Researcher: The target is a DUF6247 family protein from Streptosporangiaceae: MTAEPHDLIGVRTPEQIVESLKIDRTPRDIRACLPPADREYFDRDYRQAMVKATEELDLAPVNALLAHWWHVARMKATRGV

The starting nanobody, numbered sequentially rather than by an antibody scheme, is: DVQLVESGGGLVQAGGSLRVSCAASGRIFLVVYMGWFRQAPGKEREFVAAIRNFLGPTYYADSVKGRFTISRDSAKNTVYLQMNSLKPEDTAVYYCAASLTHREDVVREPSAYNYWGQGTQVTVSS

Predicted starting complex, target first:
């Protein structure tokens, strides 16, 4: 078995990224679709949201953050530009 | 893409309070920072306050710290600027702005903001 190109972040085509995001929207999937420079910002935001969700026993902050980063990942893929 | 509409400006006596609002619509899921800037006649536009969407943090110009509070109502996609202990030098047109950048080191710079409202006049009488 050989590694497929999508195992290497940044080698996937914009079309492959957009299609993947229609199906999978886990934090891992979203992060993998971000340019490397954005992943540090994602990680900070995600950590803060998880702390708040834990303190308040409410996942709403996490869901809102993931929606934002989902749109960012999709925009960066289509605008690759 | 993103439309910003300010409201709540007006005339108020020195020492008084006023709250201005900024309603955001359009492709707002991409917005990272919402900010308030102000411009008095004959002066350059200056930073007042900003908030990072979702979980904060907030940022303030030194001239307004302790008197102004920026907040966000995520359900209404609206940002507020509560202005207390107003002074005549706070008189200006207040502009709402939105930024798509995740870089926090530039949130005080007008050039970091991609979208702007038309402004709302705040006048503080002495």
């Amino acid at each position: 078995m050989t590694a497929e190109p999508h195992d290497l972040i940044g080698v996937r085509t914009p079309e492959q990224i957009v299609e993947s995001l229609k199906i999978d929207r886990t934090p891992r999937d979203i992060r993998a679709c971000l340019p490397p420079a954005d992943r540090e910002y994602f990680d900070r935001d995600y950590r803060q949201a998880m702390v708040k969700a834990t303190e308040e026993l409410d996942l709403a902050p996490v869901n809102a953050l993931l929606a934002h980063w989902w749109h960012v990942a999709r925009m960066k893929a289509t605008r690759g530009v | 893409d993103v439309q910003l509409v300010e409201s709540g400006g007006g005339l108020v006596q020195a020492g008084g309070s006023l709250r201005v609002s900024c309603a955001a619509s359009g492709r707002i899921f991409l917005v990272v920072y919402m900010g308030w800037f102000r411009q008095a006649p004959g002066k350059e536009r200056e930073f007042v306050a900003a908030i990072r969407n979702f979980l904060g943090p907030t940022y303030y110009a030194d001239s307004v710290k302790g008197r102004f509070t920026i907040s966000r109502d995520s359900a209404k996609n609206t940002v507020y600027l509560q202005m207390n202990s107003l002074k005549p030098e706070d008189t200006a047109v207040y502009y709402c702005a939105a930024s798509l950048t995740h870089r926090e080191d530039v949130v005080r710079e007008p050039s970091a903001y991609n979208y702007w409202g038309q402004g709302t006049q705040v006048t503080v009488s002495s």

Modeller: All structures and binding outcomes here are computed predictions, not measurements.

Researcher: If V32A in CDR1 is the only change to the starting binder, does predicted binding stay the same?

Modeller: No, it increases, and this variant becomes the baseline. Valine and alanine both merely graze target H68, so the benefit may be indirect. Around target R44, binder H102 gains a backbone hydrogen bond, E104 loses its salt bridge and R52 brings a like charge close. That mixed exchange doesn't clearly explain the gain.

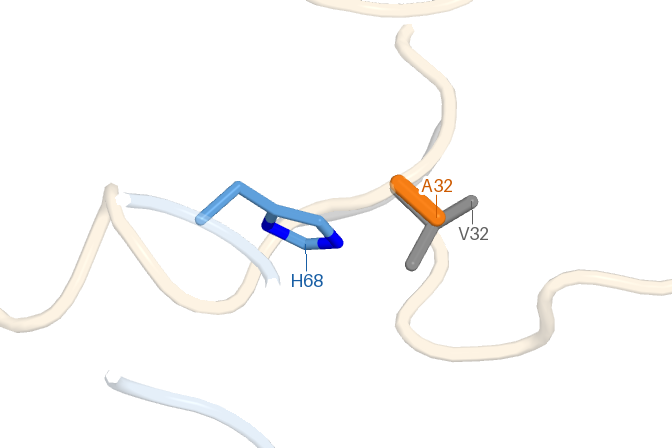
V32A beside target H68, with the old side chain gray, the new one orange and target residues blue. In every panel, a dashed line is a polar contact in that particular model; some don't hold up in repeat predictions, and the text doesn't count them.

Researcher: Do F29T and V31H, together in CDR1, undermine what the baseline does well?

Modeller: Yes, predicted binding falls sharply, so both are dropped. Binder T29 keeps the backbone hydrogen bond to target H68 but loses phenylalanine's packing against target H71. Binder position 31 only brushes that same H68 with either side chain. The lost packing may matter, but either swap could be responsible.

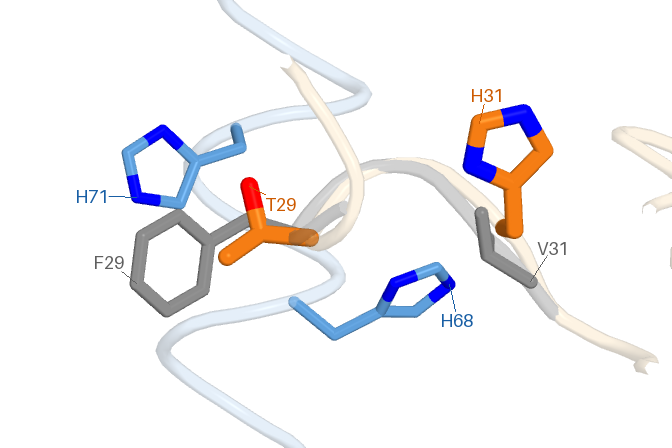
F29T and V31H with target H68 and H71.

Researcher: Are R52G and L55F in CDR2 expected to enhance or reduce affinity?

Modeller: They're expected to reduce it, and the baseline stays. Glycine gives up binder R52's salt bridge to target D45 and makes no lasting contact. Binder F55 still lies against target A49 and L65, but trades D45 for target K52. The lost bridge is a plausible cause, though the bulkier ring could also contribute.

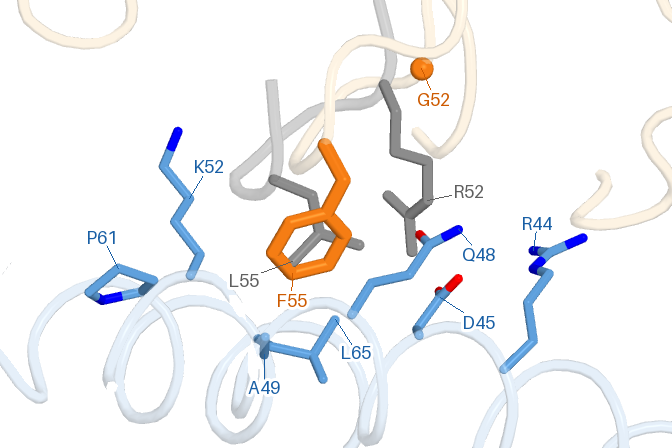
R52G and L55F with target residues including R44, D45, A49, K52 and L65.

Researcher: Does L30P in CDR1 damage the interface?

Modeller: Yes, predicted binding suffers, so leucine stays. Proline covers the same target patch of H71, V72 and M75, but other binder residues slip. F29 loses its hydrogen bond to target H68 and its packing on H71, while L55 leaves target L65. Proline's constrained backbone probably reshapes the loop.

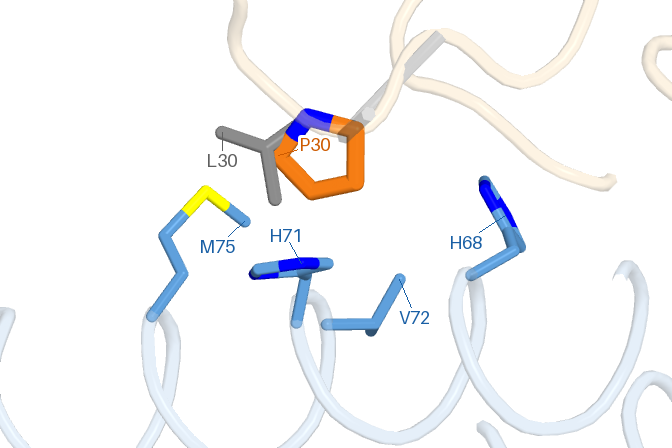
L30P with target H68, H71, V72 and M75.

Researcher: Is the F29L version a better binder than the baseline?

Modeller: No, they're predicted to be on par, and F29 remains. Leucine preserves both the backbone hydrogen bond to target H68 and the packing against H71. An aromatic ring seems unnecessary there.

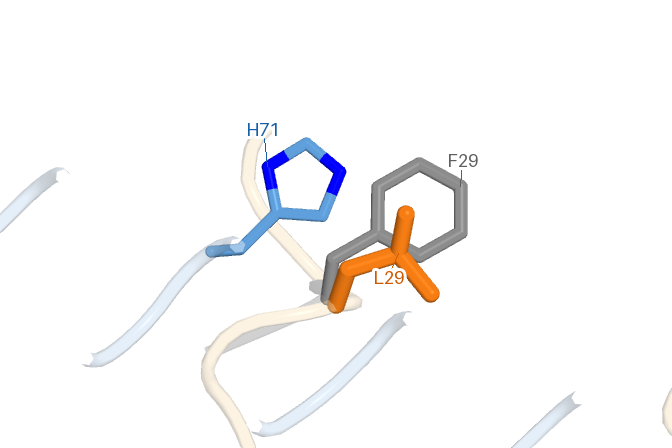
F29L beside target H71.

Researcher: Is F29L combined with L55G worth synthesizing for tighter binding?

Modeller: Probably not, as predicted binding is about unchanged and the baseline stands. Binder L29 behaves as before. Glycine abandons L55's contacts with target D45, A49 and L65, but neighbouring binder F54 settles onto D45 and L65, which may compensate.

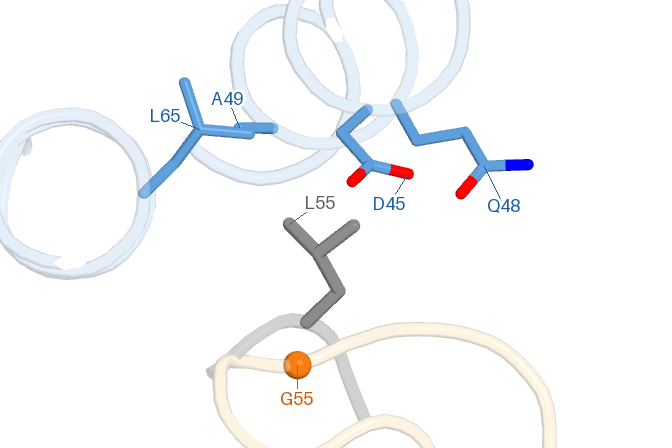
L55G with target D45, Q48, A49 and L65.

Researcher: With R52D as the only difference, does predicted binding stay the same?

Modeller: No, it decreases steeply, so the swap is discarded. Binder R52 pairs with target D45, despite lying near the positive R44. Aspartate would remove that salt bridge and could repel D45. This is an inference, because the variant has no reliable bound arrangement.

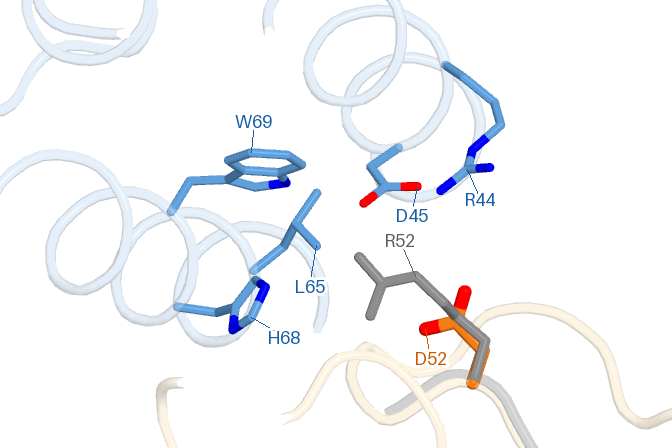
R52D laid onto the earlier design's pose, with target R44, D45, L65, H68 and W69.

Researcher: Do R52Q in CDR2 and H102Y in CDR3 undermine the baseline?

Modeller: Yes, severely in the prediction, and neither is kept. Binder H102 normally nestles against target Y41, W69 and V72, hydrogen-bonds to H68 and bonds through its backbone to R44. Tyrosine may not fit there, and glutamine cannot form a salt bridge with target D45. The complex is too uncertain to separate those effects.

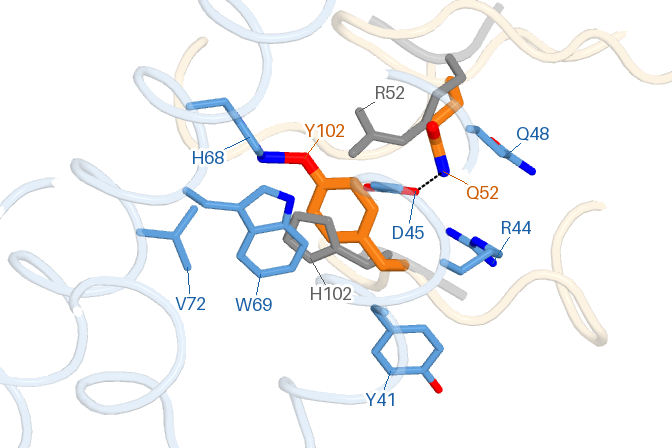
R52Q and H102Y with target residues including Y41, R44, D45, H68 and W69.

Researcher: Is E104D in CDR3 expected to enhance or reduce affinity?

Modeller: It's expected to do neither, so glutamate stays. In the baseline, binder E104 hardly reaches target R44, and aspartate does likewise. Shortening the side chain while keeping its charge apparently costs little.

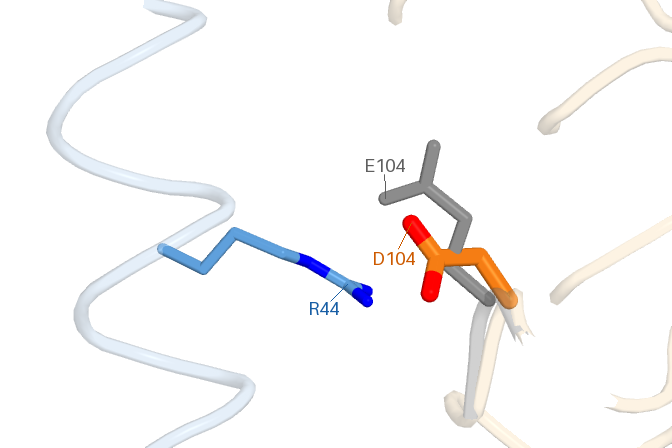
E104D beside target R44.

Researcher: Does H102T alone damage the interface?

Modeller: Yes, predicted binding suffers badly, and histidine is retained. No dependable placement on the target emerges. Threonine is polar, but probably too short to replace a ring that lies against target Y41, W69 and V72 while hydrogen-bonding to H68. This single swap points to binder H102 as an anchor.

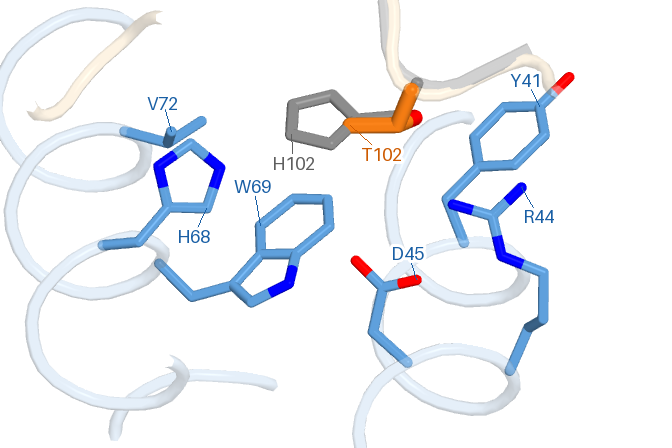
H102T laid onto the earlier design's pose, with target Y41, R44, D45, H68, W69 and V72.

Researcher: Does F54L in CDR2 plus R103Q in CDR3 make a better binder?

Modeller: No, it's predicted to be poorer, so the baseline holds. Binder L54 adds target A64 and L65 to phenylalanine's contact with H68, but Q103 largely loses arginine's packing against target Y41. At target R44, binder E104 regains its salt bridge and R52 moves away, while H102 loses its backbone bond. Binder L55 also leaves target L65. The losses seem to outweigh the gains, though neither swap can be singled out.

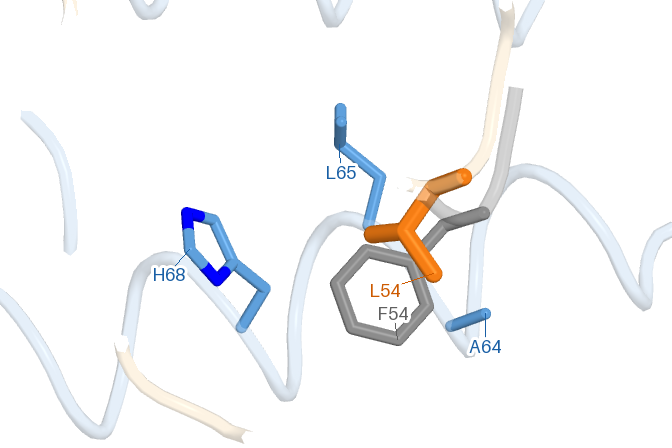
F54L with target A64, L65 and H68.

Researcher: Is A32I worth synthesizing for tighter binding?

Modeller: No, it's predicted to bind far worse, and alanine stays. Binder A32 only skims target H68, yet with isoleucine the complex cannot be placed confidently. Isoleucine and the original valine both branch next to the backbone, so that shape may be awkward here.

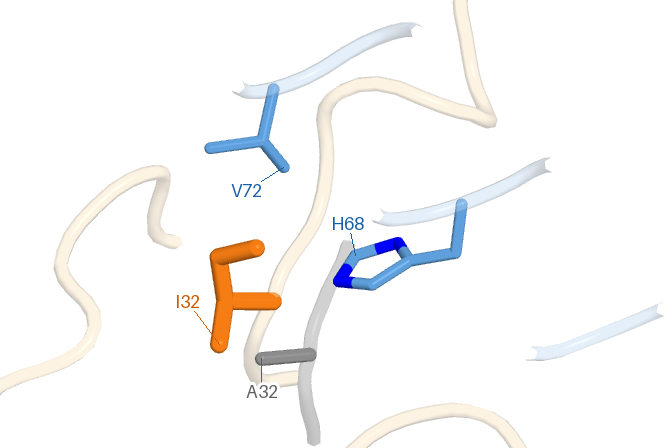
A32I with target H68 and V72.

Researcher: If F29D and F54Y are the only differences, does predicted binding stay the same?

Modeller: No, it increases, and both enter the baseline. Binder D29 keeps the backbone bond to target H68 and the packing on H71, and adds a hydrogen bond to H71, whose ring is a natural partner for a carboxylate. Binder Y54 extends its packing from target H68 to A64 and L65. Either or both could help, although L54 reaches the same residues in a poorer variant.

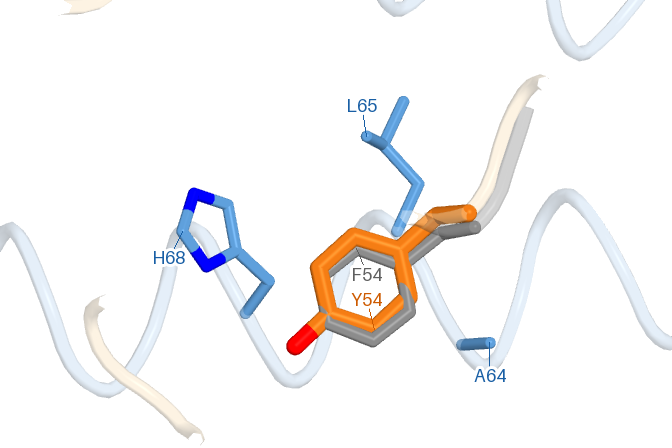
F54Y with target A64, L65 and H68.

Researcher: Do Y33T in CDR1 and H102F undermine this baseline?

Modeller: Yes, predicted binding drops heavily, with no trustworthy pose, and both are dropped. Phenylalanine offers a ring but cannot make binder H102's side-chain hydrogen bond to target H68. Binder Y33 scarcely meets target R44, though it might support the loops. I suspect the loss of histidine, given H102T, but this pair doesn't isolate it.

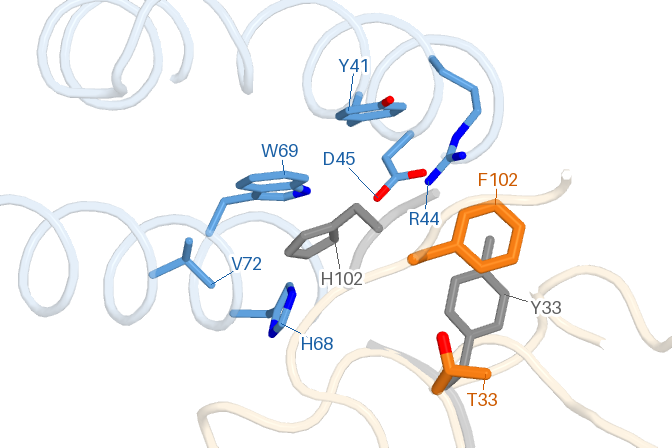
Y33T and H102F laid onto the earlier design's pose, with target Y41, R44, D45, H68, W69 and V72.

Researcher: Are A32Y and R52N expected to enhance or reduce affinity?

Modeller: They're expected to enhance it, and this variant becomes the baseline. Where alanine grazes target H68, binder Y32 packs against H68 and D45 and hydrogen-bonds to R44 and D45. Binder N52 makes no persistent contact, giving up arginine's salt bridge to target D45, hydrogen bond to Q48 and packing on R44, but also its charge conflict with R44.

Tyrosine seems to take over arginine's partners, with an uncharged hydroxyl suited to both a positive and a negative neighbour. Binder position 32 therefore needn't be small, at least alongside N52. The credit belongs to the pair.

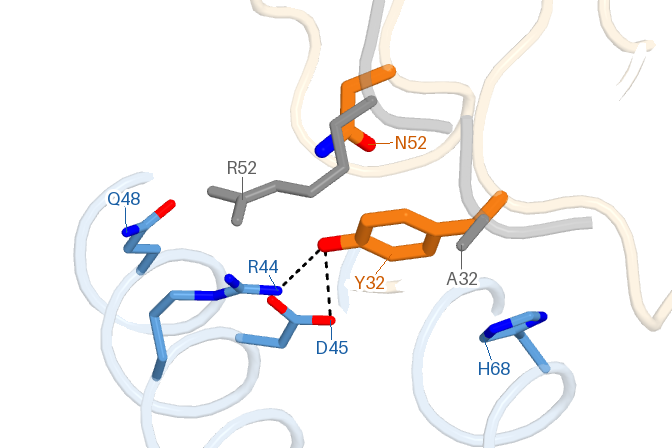
A32Y and R52N with target R44, D45, Q48 and H68.

Researcher: Does Y32D damage that interface?

Modeller: Yes, predicted binding suffers, so tyrosine stays. Binder D32 hydrogen-bonds to target H68, but loses tyrosine's packing and its bonds to R44 and D45, and puts a negative charge near D45. Binder H102 also exchanges its hydrogen bond to target H68 for one to K76. Both repulsion and lost contacts probably contribute.

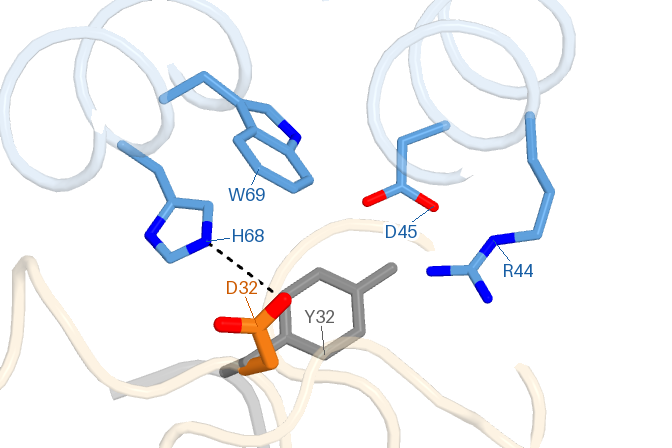
Y32D with target R44, D45, H68 and W69.

Researcher: Which design is best overall?

Modeller: The one carrying F29D, V32Y, R52N and F54Y relative to the start. It is predicted to bind far better than the starting nanobody, with a confidently modelled interface. Its sequence is: DVQLVESGGGLVQAGGSLRVSCAASGRIDLVYYMGWFRQAPGKEREFVAAINNYLGPTYYADSVKGRFTISRDSAKNTVYLQMNSLKPEDTAVYYCAASLTHREDVVREPSAYNYWGQGTQVTVSS

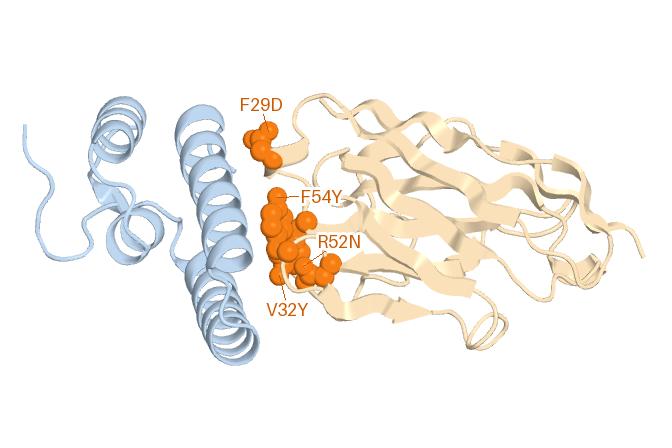
The whole final complex, with the target pale blue, the binder pale orange and side chains that differ from the start as orange spheres.

Researcher: What does this target want from a binder?

Modeller: The predictions favor a binder that surrounds target H68 on this helical surface. They favor histidine at binder 102, combining hydrogen bonding with packing against target Y41, W69 and V72, and every variant replacing it fares far worse. They also favor tyrosine at 32, paired with asparagine at 52, to engage the oppositely charged target R44 and D45.

Binder 29 seems to need a side chain that rests on target H71, with aspartate adding a hydrogen bond. Leucine at 30 covers target H71, V72 and M75, tyrosine at 54 covers A64, L65 and H68, and arginine at 103 lies against Y41. Binder 55 tolerates glycine and 104 tolerates aspartate.

The predictions argue against proline at binder 30, isoleucine or valine at 32, and aspartate at 32 or 52 near target D45. They also disfavor removing binder R52 unless something else takes over its contact with target D45.